User: A lysine on one of the target's helices is met by a glutamate, a histidine, a valine and a tyrosine from the starting antibody Fv. The target is an archaeal Lrp/AsnC family transcriptional regulator.

Target sequence: MVVGYILIKTEAAKEHSVYERLKHIEEVVEVHALFGEYDFIVKLEAEDFNKLGEIVVDKIRAIDGVKDTETLTGPDTLSF

Starting design: VH: EVKLEESGGGLVQPGGSMKLSCAASGFTRNPNHVDWVRQSPEKGLEWVAEIAHKSQGGAIHYAESVKGRFTVSRDDSKSSVYLQMNSLRAEDTGIYYCSGNVLKYWGQGTLVTVSA VL: QVVLTQSPGIMSASPGEKVTITCSASSSLLELYWFQQKPGTSPKLWIYSTSNLASGVPARFRGSGSGTSYSLTISRMEAEDAATYYCQQSDDTPYTFGGGTKLEIK

Here is the predicted structure of the unmutated complex.
């Protein structure tokens, strides 16, 4: 099980419809609206990184109104 | 095994109140989205309300026909969602379902009858 | 809100017949959902995202369409297919359902 955070930039006036589509993606475990350049950040849980990439391309980027995405992945946690 | 189970339905007079419960089990975590949908012979299937988990933005929406009279809430420590129905009308009569993950999973329904 | 109009309201089919149920939307949709309901039970998700069969749905079912025009097709009617079928949209709240098509076996 791996985790990725996806920043989502939407076309103007498409924020609501993109949010409605995100609701249908079961691998999306968190959705947060943002101010600034990106409109959403989502947390994905997937079987592996290959599957994570498939979700981003086939389910998130395929949503009408998604202009761009940035995928952020890393180790589980950093200990300080 | 995902399960949703409604309870709390029954007979109520117009203008009365009733609280429905939806118990969720089998989800990896509590349901991300829960919707209330009702069904009557006159109107068929009618979406009533939604409540999202806080991790999903926590949005709450109502159908115009129930706005101001119905309140949806959730208690994640009990894995439960509630529909508080006030100022009930005959038109609110029907079978009330709770549904999870945007209408993917459905409970068995609970009957609400609003009759003088 | 998006209005979904199903046709026909009621129909009968003999075993082995091809069945087509239609759903038209008052505005363009990205995708459409279908539910099957038998008396005394809750609706079941039958077809999701226009053309994908839900788990356990027989391969004789097919969903198709785009924009404002969608259909559910059964290639060969079987007795167990007798039920009411509802189309549904989740593109925007309020979510809306079609009026249903009651499919009976002859």

How should I read this site?

Reply: That lysine is K23, on the helix spanning H16 to H24, followed by a loop and a strand carrying V29 to V31. Numbering is sequential along each chain, with no antibody scheme, and residues without a heavy-chain or light-chain label are the target's. All structures and outcomes here are computed, and none has been checked by experiment.

User: The first trial pairs heavy-chain N32D with light-chain Y95N. The asparagine grazes V28 and V29, and the tyrosine hydrogen-bonds to E20 and K23. Does the binder hold on any differently?

Reply: Yes, its predicted hold weakens, and no reliable pose emerges. A shorter side chain may fail to reach E20 and K23, or the new charge may be unwelcome. Neither mutation can be singled out.

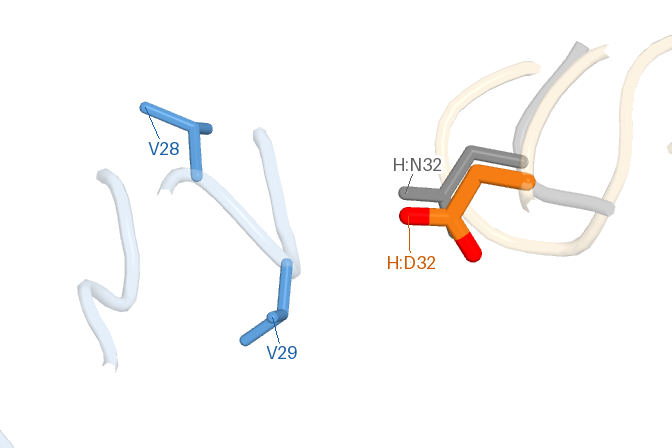
Heavy-chain N32D beside V28 and V29, with the old side chain gray, the new one orange and target residues blue. In every panel, a dashed line is a polar contact in that particular model; the discussion ignores those that don't recur across predictions.

User: In CDR-L1, light-chain L30Y replaces a leucine resting against D64. Is binding preserved?

Reply: Preserved and improved, the prediction says. The tyrosine lies against R21 and D64 and hydrogen-bonds to the D64 backbone, while light-chain D92 settles against H16. An aromatic face probably suits the arginine's flat, charged group. This becomes the best design so far, on which the next mutation is made.

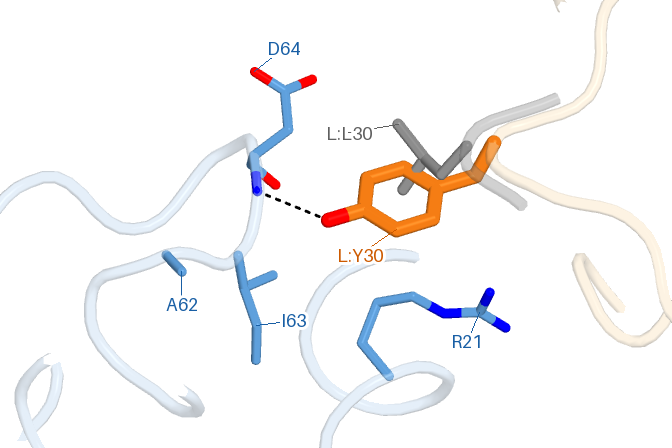
Light-chain L30Y with R21, A62, I63 and D64.

User: Heavy-chain Y105K removes a CDR-H3 hydrogen bond to E26. Is that enhancing, neutral or detrimental?

Reply: Neutral for predicted affinity, so it is not kept. The lysine finds no lasting partner, heavy-chain K104 loses its salt bridge to E26, and heavy-chain Q56 loses a bond to V28. Contacts with E26 seem to contribute little.

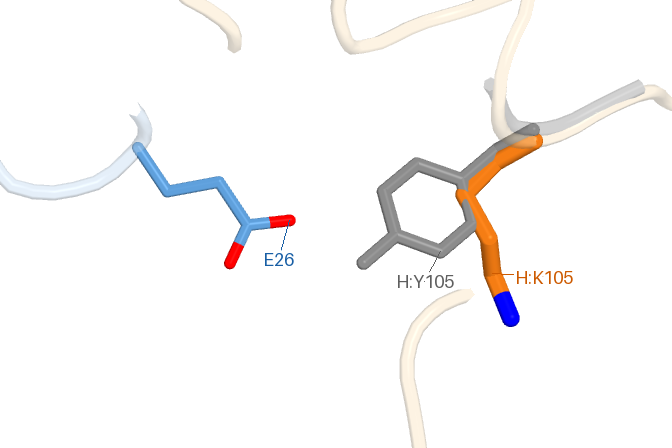
Heavy-chain Y105K near E26.

User: Heavy-chain S55, in CDR-H2, touches E30, hydrogen-bonds to the V29 backbone and pairs backbones with V31. Does binding drop with S55V?

Reply: No, it holds steady in the model, and serine stays. Valine loses the V29 bond but keeps the other two contacts, suggesting that the hydroxyl is optional. Light-chain Y30 also lets go of D64.

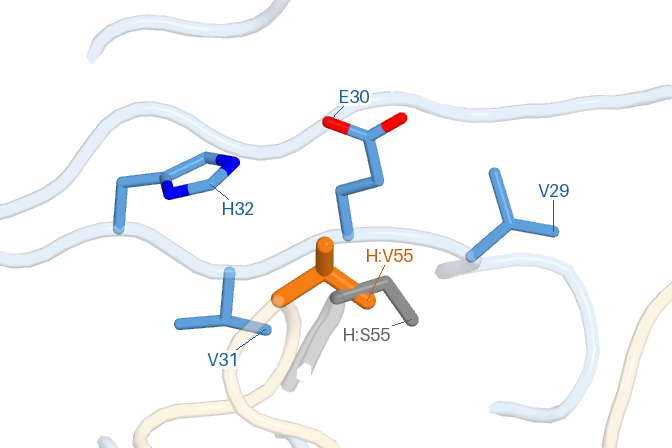
Heavy-chain S55V along V29, E30, V31 and H32.

User: Nearby, heavy-chain G57 only brushes V31. What does G57F do?

Reply: It leaves predicted binding about unchanged and is set aside. The ring meets Y19, V31, H32, A33 and F40, to no clear benefit. Giving up glycine's backbone freedom may offset the added packing.

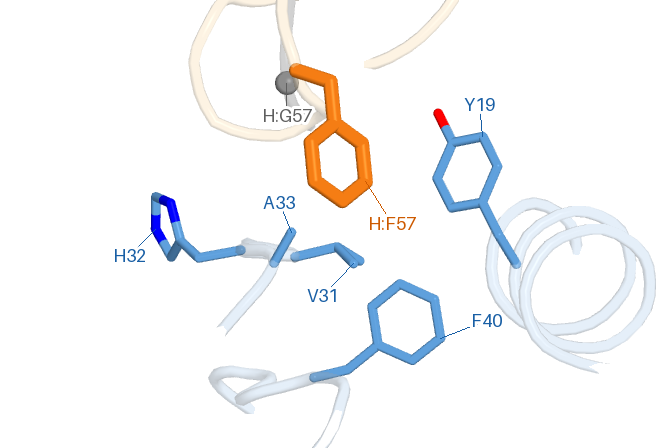
Heavy-chain G57F with Y19, V31, H32, A33 and F40.

User: Light-chain T93, in CDR-L3, has no lasting contact with the target. Does T93G change the binder's hold?

Reply: Yes, it is predicted to loosen. Glycine makes no contact either, but neighboring light-chain D92 moves away from H16 and E20. The likely cause is indirect, a more flexible loop, and threonine is retained.

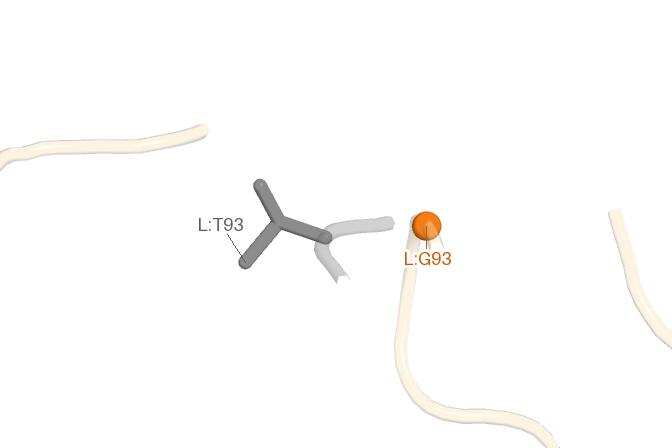
Light-chain T93G, with no target residue close enough to draw.

User: Heavy-chain K104 forms a salt bridge with E26, and the backbone of light-chain S90 bonds to R21. Is binding preserved with K104L and S90N together?

Reply: No, predicted binding is greatly reduced, with no dependable pose. Leucine cannot form the bridge, and asparagine may crowd the helix. Losing that bridge was tolerated earlier, which casts suspicion on the asparagine, but this trial cannot separate them.

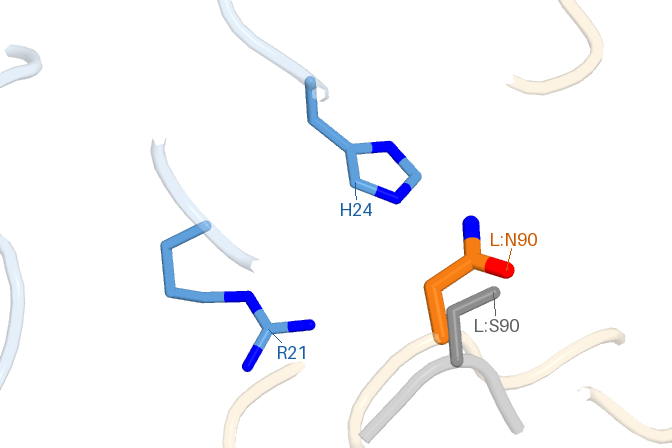
Light-chain S90N beside R21 and H24.

User: Light-chain Y33 packs against and hydrogen-bonds to H24, while light-chain Y95 bonds to E20 and K23. How would you classify Y33F with Y95R?

Reply: Detrimental in the prediction, and the pose becomes uncertain. Phenylalanine lacks the hydroxyl for H24, and arginine would bring positive charge near K23. Either could be responsible.

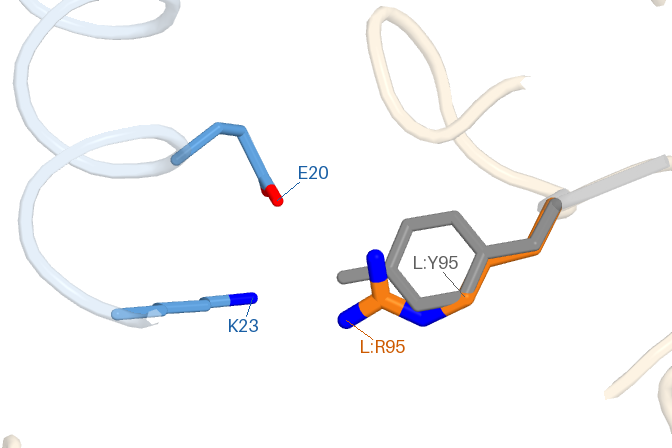
Light-chain Y95R near E20 and K23.

User: Heavy-chain Y105F removes just the hydroxyl from the tyrosine that bonds to E26. Does binding drop?

Reply: No, computed binding stays level, so the tyrosine remains. The ring has no steady contact, and light-chain Y30 loses its D64 bond. As with lysine here, the E26 hydrogen bond looks dispensable.

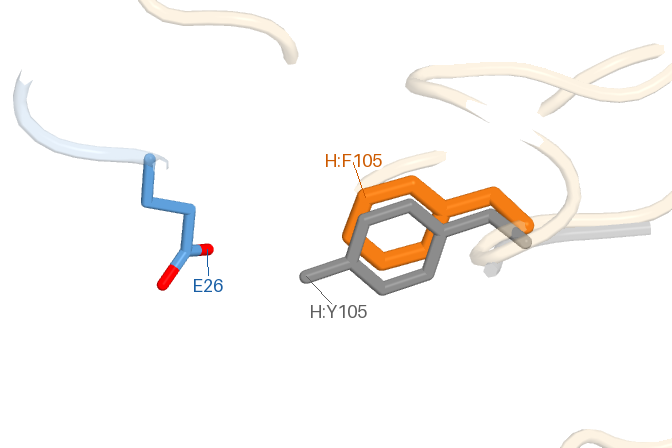
Heavy-chain Y105F near E26.

User: Heavy-chain H33, in CDR-H1, leans on K23, while light-chain T93 has no steady partner. What do H33F and T93L do together?

Reply: They leave modelled binding much as it was, and neither is kept. Phenylalanine touches Y19 as well as K23, and leucine skims E20. The light-chain Y30 bond to D64 and light-chain D92 packing on H16 disappear, so small gains and losses may cancel.

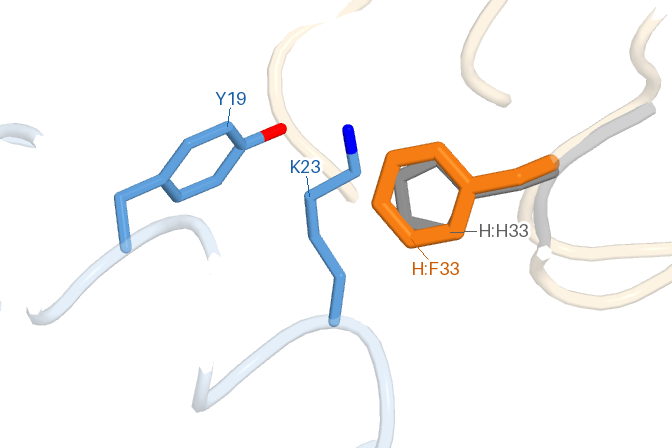
Heavy-chain H33F with Y19 and K23.

User: Heavy-chain Q56 bonds to the V28 and V29 backbones, and through its own backbone to Y19. Does Q56R hold on differently?

Reply: Not really; the prediction is about the same, and glutamine stays. Arginine keeps the Y19 bond, reaches the backbones of K23, I25 and V28, and packs against K23 and V28. Heavy-chain N32 loses its bond to V28. Trading one set of polar contacts for another apparently gains little.

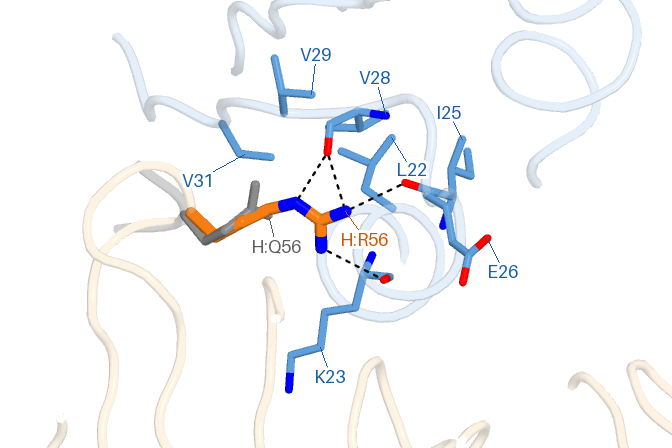
Heavy-chain Q56R among L22, K23, I25, E26, V28, V29 and V31.

User: Light-chain Y33M and Y95H replace the tyrosine on H24 and the one bonded to E20 and K23. Is binding preserved?

Reply: No, it falls sharply in the prediction, leaving no trustworthy pose. Methionine cannot match the hydroxyl, and histidine has less reach. Every trial changing light-chain Y95 has fared worse, though each included a second mutation.

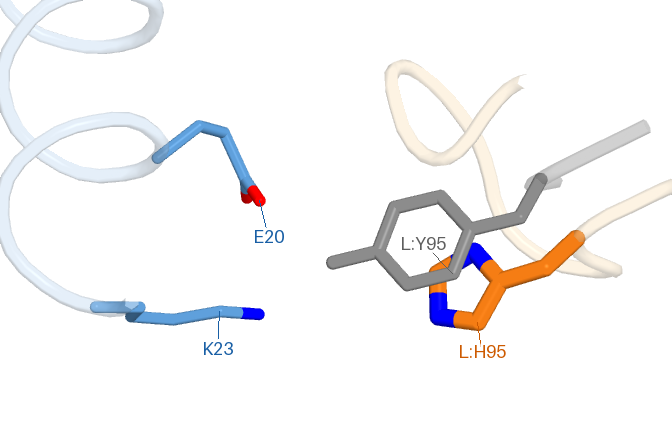
Light-chain Y95H near E20 and K23.

User: Heavy-chain S55 lines the strand from V29 to V31, and heavy-chain Q56 bonds to Y19, V28 and V29. How does S55T with Q56W classify?

Reply: Enhancing, by prediction, and the pair joins the best design so far. Threonine keeps all of serine's contacts. Tryptophan packs against Y19, L22, K23, V28 and V31, with hydrogen bonds to Y19 and the V29 backbone. Filling this largely hydrophobic pocket between helix and strand is a plausible reason, although the mutations arrive together.

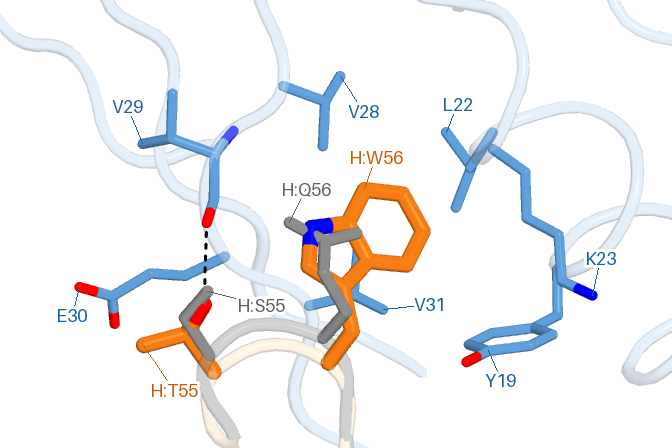
Heavy-chain Q56W and S55T with Y19, L22, K23, V28, V29, E30 and V31.

User: Heavy-chain W56F puts a smaller ring where that tryptophan spans helix and strand. Does binding drop?

Reply: Yes, predicted binding drops, so tryptophan stays. Phenylalanine keeps the backbone bond to Y19, but packs only along V28 to V31 and loses the V29 hydrogen bond. The pocket seems to reward tryptophan's greater span and its ring NH.

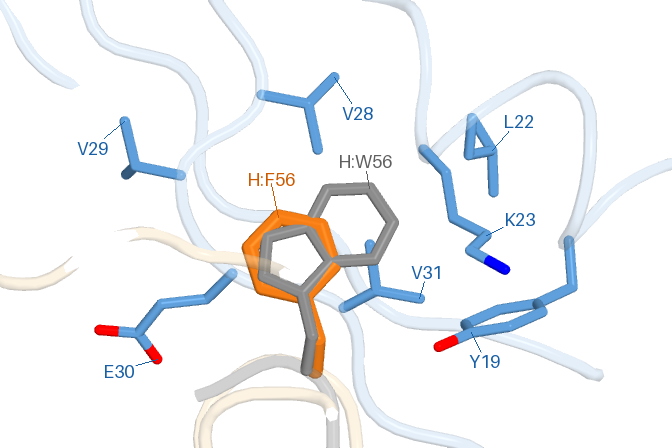
Heavy-chain W56F with Y19, L22, K23, V28, V29, E30 and V31.

User: Light-chain D92 touches and hydrogen-bonds to H16, but sits near the similarly charged E20. What does D92N do?

Reply: It leaves computed binding essentially unchanged and is not adopted. Asparagine scarcely reaches H16. Relief from repulsion may balance the lost bond.

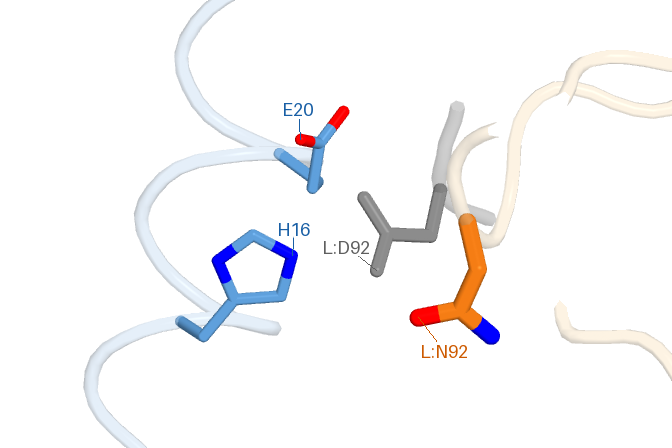
Light-chain D92N near H16 and E20.

User: Light-chain D92L makes that same position by H16 and E20 hydrophobic. Does the hold change?

Reply: Not really, according to the model, and aspartate remains. Leucine also only grazes H16. This position appears tolerant, so the lost contacts of light-chain D92 probably do not by themselves explain the T93G result.

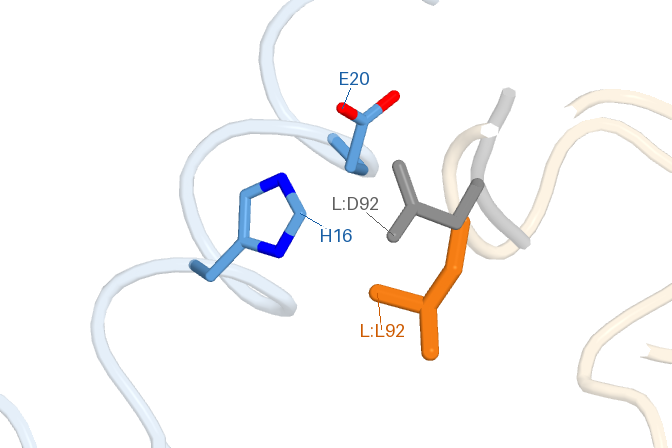
Light-chain D92L near H16 and E20.

User: Heavy-chain E50I replaces the CDR-H2 glutamate that forms a salt bridge with K23. Is binding preserved?

Reply: It is predicted to improve, making this the best design so far. Isoleucine makes only glancing contact with K23, so the contacts do not explain the gain. Perhaps burying the glutamate costs more than its salt bridge repays.

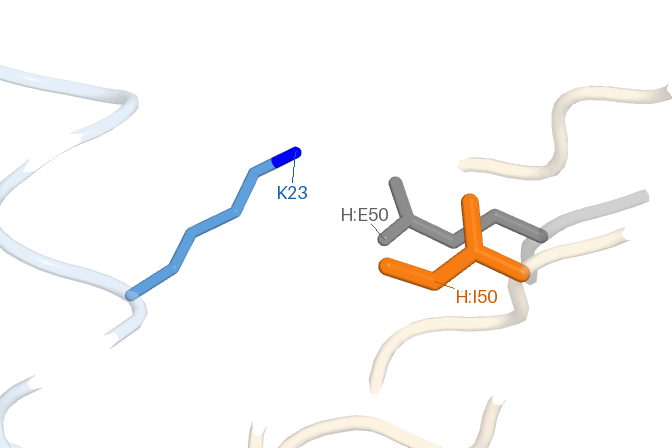
Heavy-chain E50I beside K23.

User: Heavy-chain I50 just brushes K23, and heavy-chain N101 just brushes E26. How would you classify I50W with N101T?

Reply: Strongly detrimental in the prediction, and both are discarded. Tryptophan still hardly meets K23, threonine packs against E26, and heavy-chain N32 loses its bond to the E26 backbone. The bulky ring may disturb neighboring loops, but the contacts cannot account for so large a fall or assign it to either mutation.

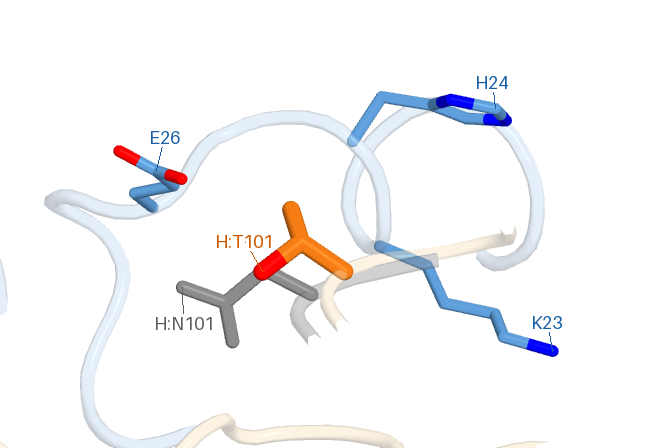
Heavy-chain N101T with K23, H24 and E26.

User: Which design is best overall?

Reply: The one carrying light-chain L30Y and heavy-chain E50I, S55T and Q56W. Its predicted binding is far better than the starting design's, and its interface is modelled with confidence.

Final design: VH: EVKLEESGGGLVQPGGSMKLSCAASGFTRNPNHVDWVRQSPEKGLEWVAIIAHKTWGGAIHYAESVKGRFTVSRDDSKSSVYLQMNSLRAEDTGIYYCSGNVLKYWGQGTLVTVSA VL: QVVLTQSPGIMSASPGEKVTITCSASSSLYELYWFQQKPGTSPKLWIYSTSNLASGVPARFRGSGSGTSYSLTISRMEAEDAATYYCQQSDDTPYTFGGGTKLEIK

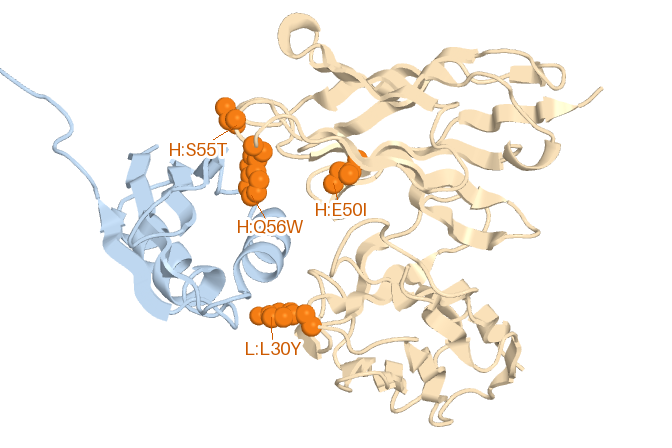
The whole final complex, with the target pale blue, the binder pale orange and side chains that differ from the start as orange spheres.

User: What does this target want from a binder?

Reply: The predictions favor tryptophan at heavy-chain 56, filling the pocket formed by Y19, L22, K23, V28 and V31. Beside it, a small residue at heavy-chain 55 pairs backbones with the strand. They also favor tyrosine at light-chain 30 against R21, and isoleucine over glutamate at heavy-chain 50, despite the nearby K23.

Along the helix, they favor keeping light-chain Y33 and S90 by H24 and R21, and light-chain Y95 on E20 and K23, though that evidence comes from paired mutations. Light-chain 92 and heavy-chain 105 are forgiving, and extra contacts at heavy-chain 57 bring no clear gain.

The predictions argue against shrinking heavy-chain W56 to phenylalanine, placing glycine at light-chain 93, and combining heavy-chain I50W with N101T or heavy-chain K104L with light-chain S90N. Overall, they favor well-fitted aromatic side chains around this helix over additional charge.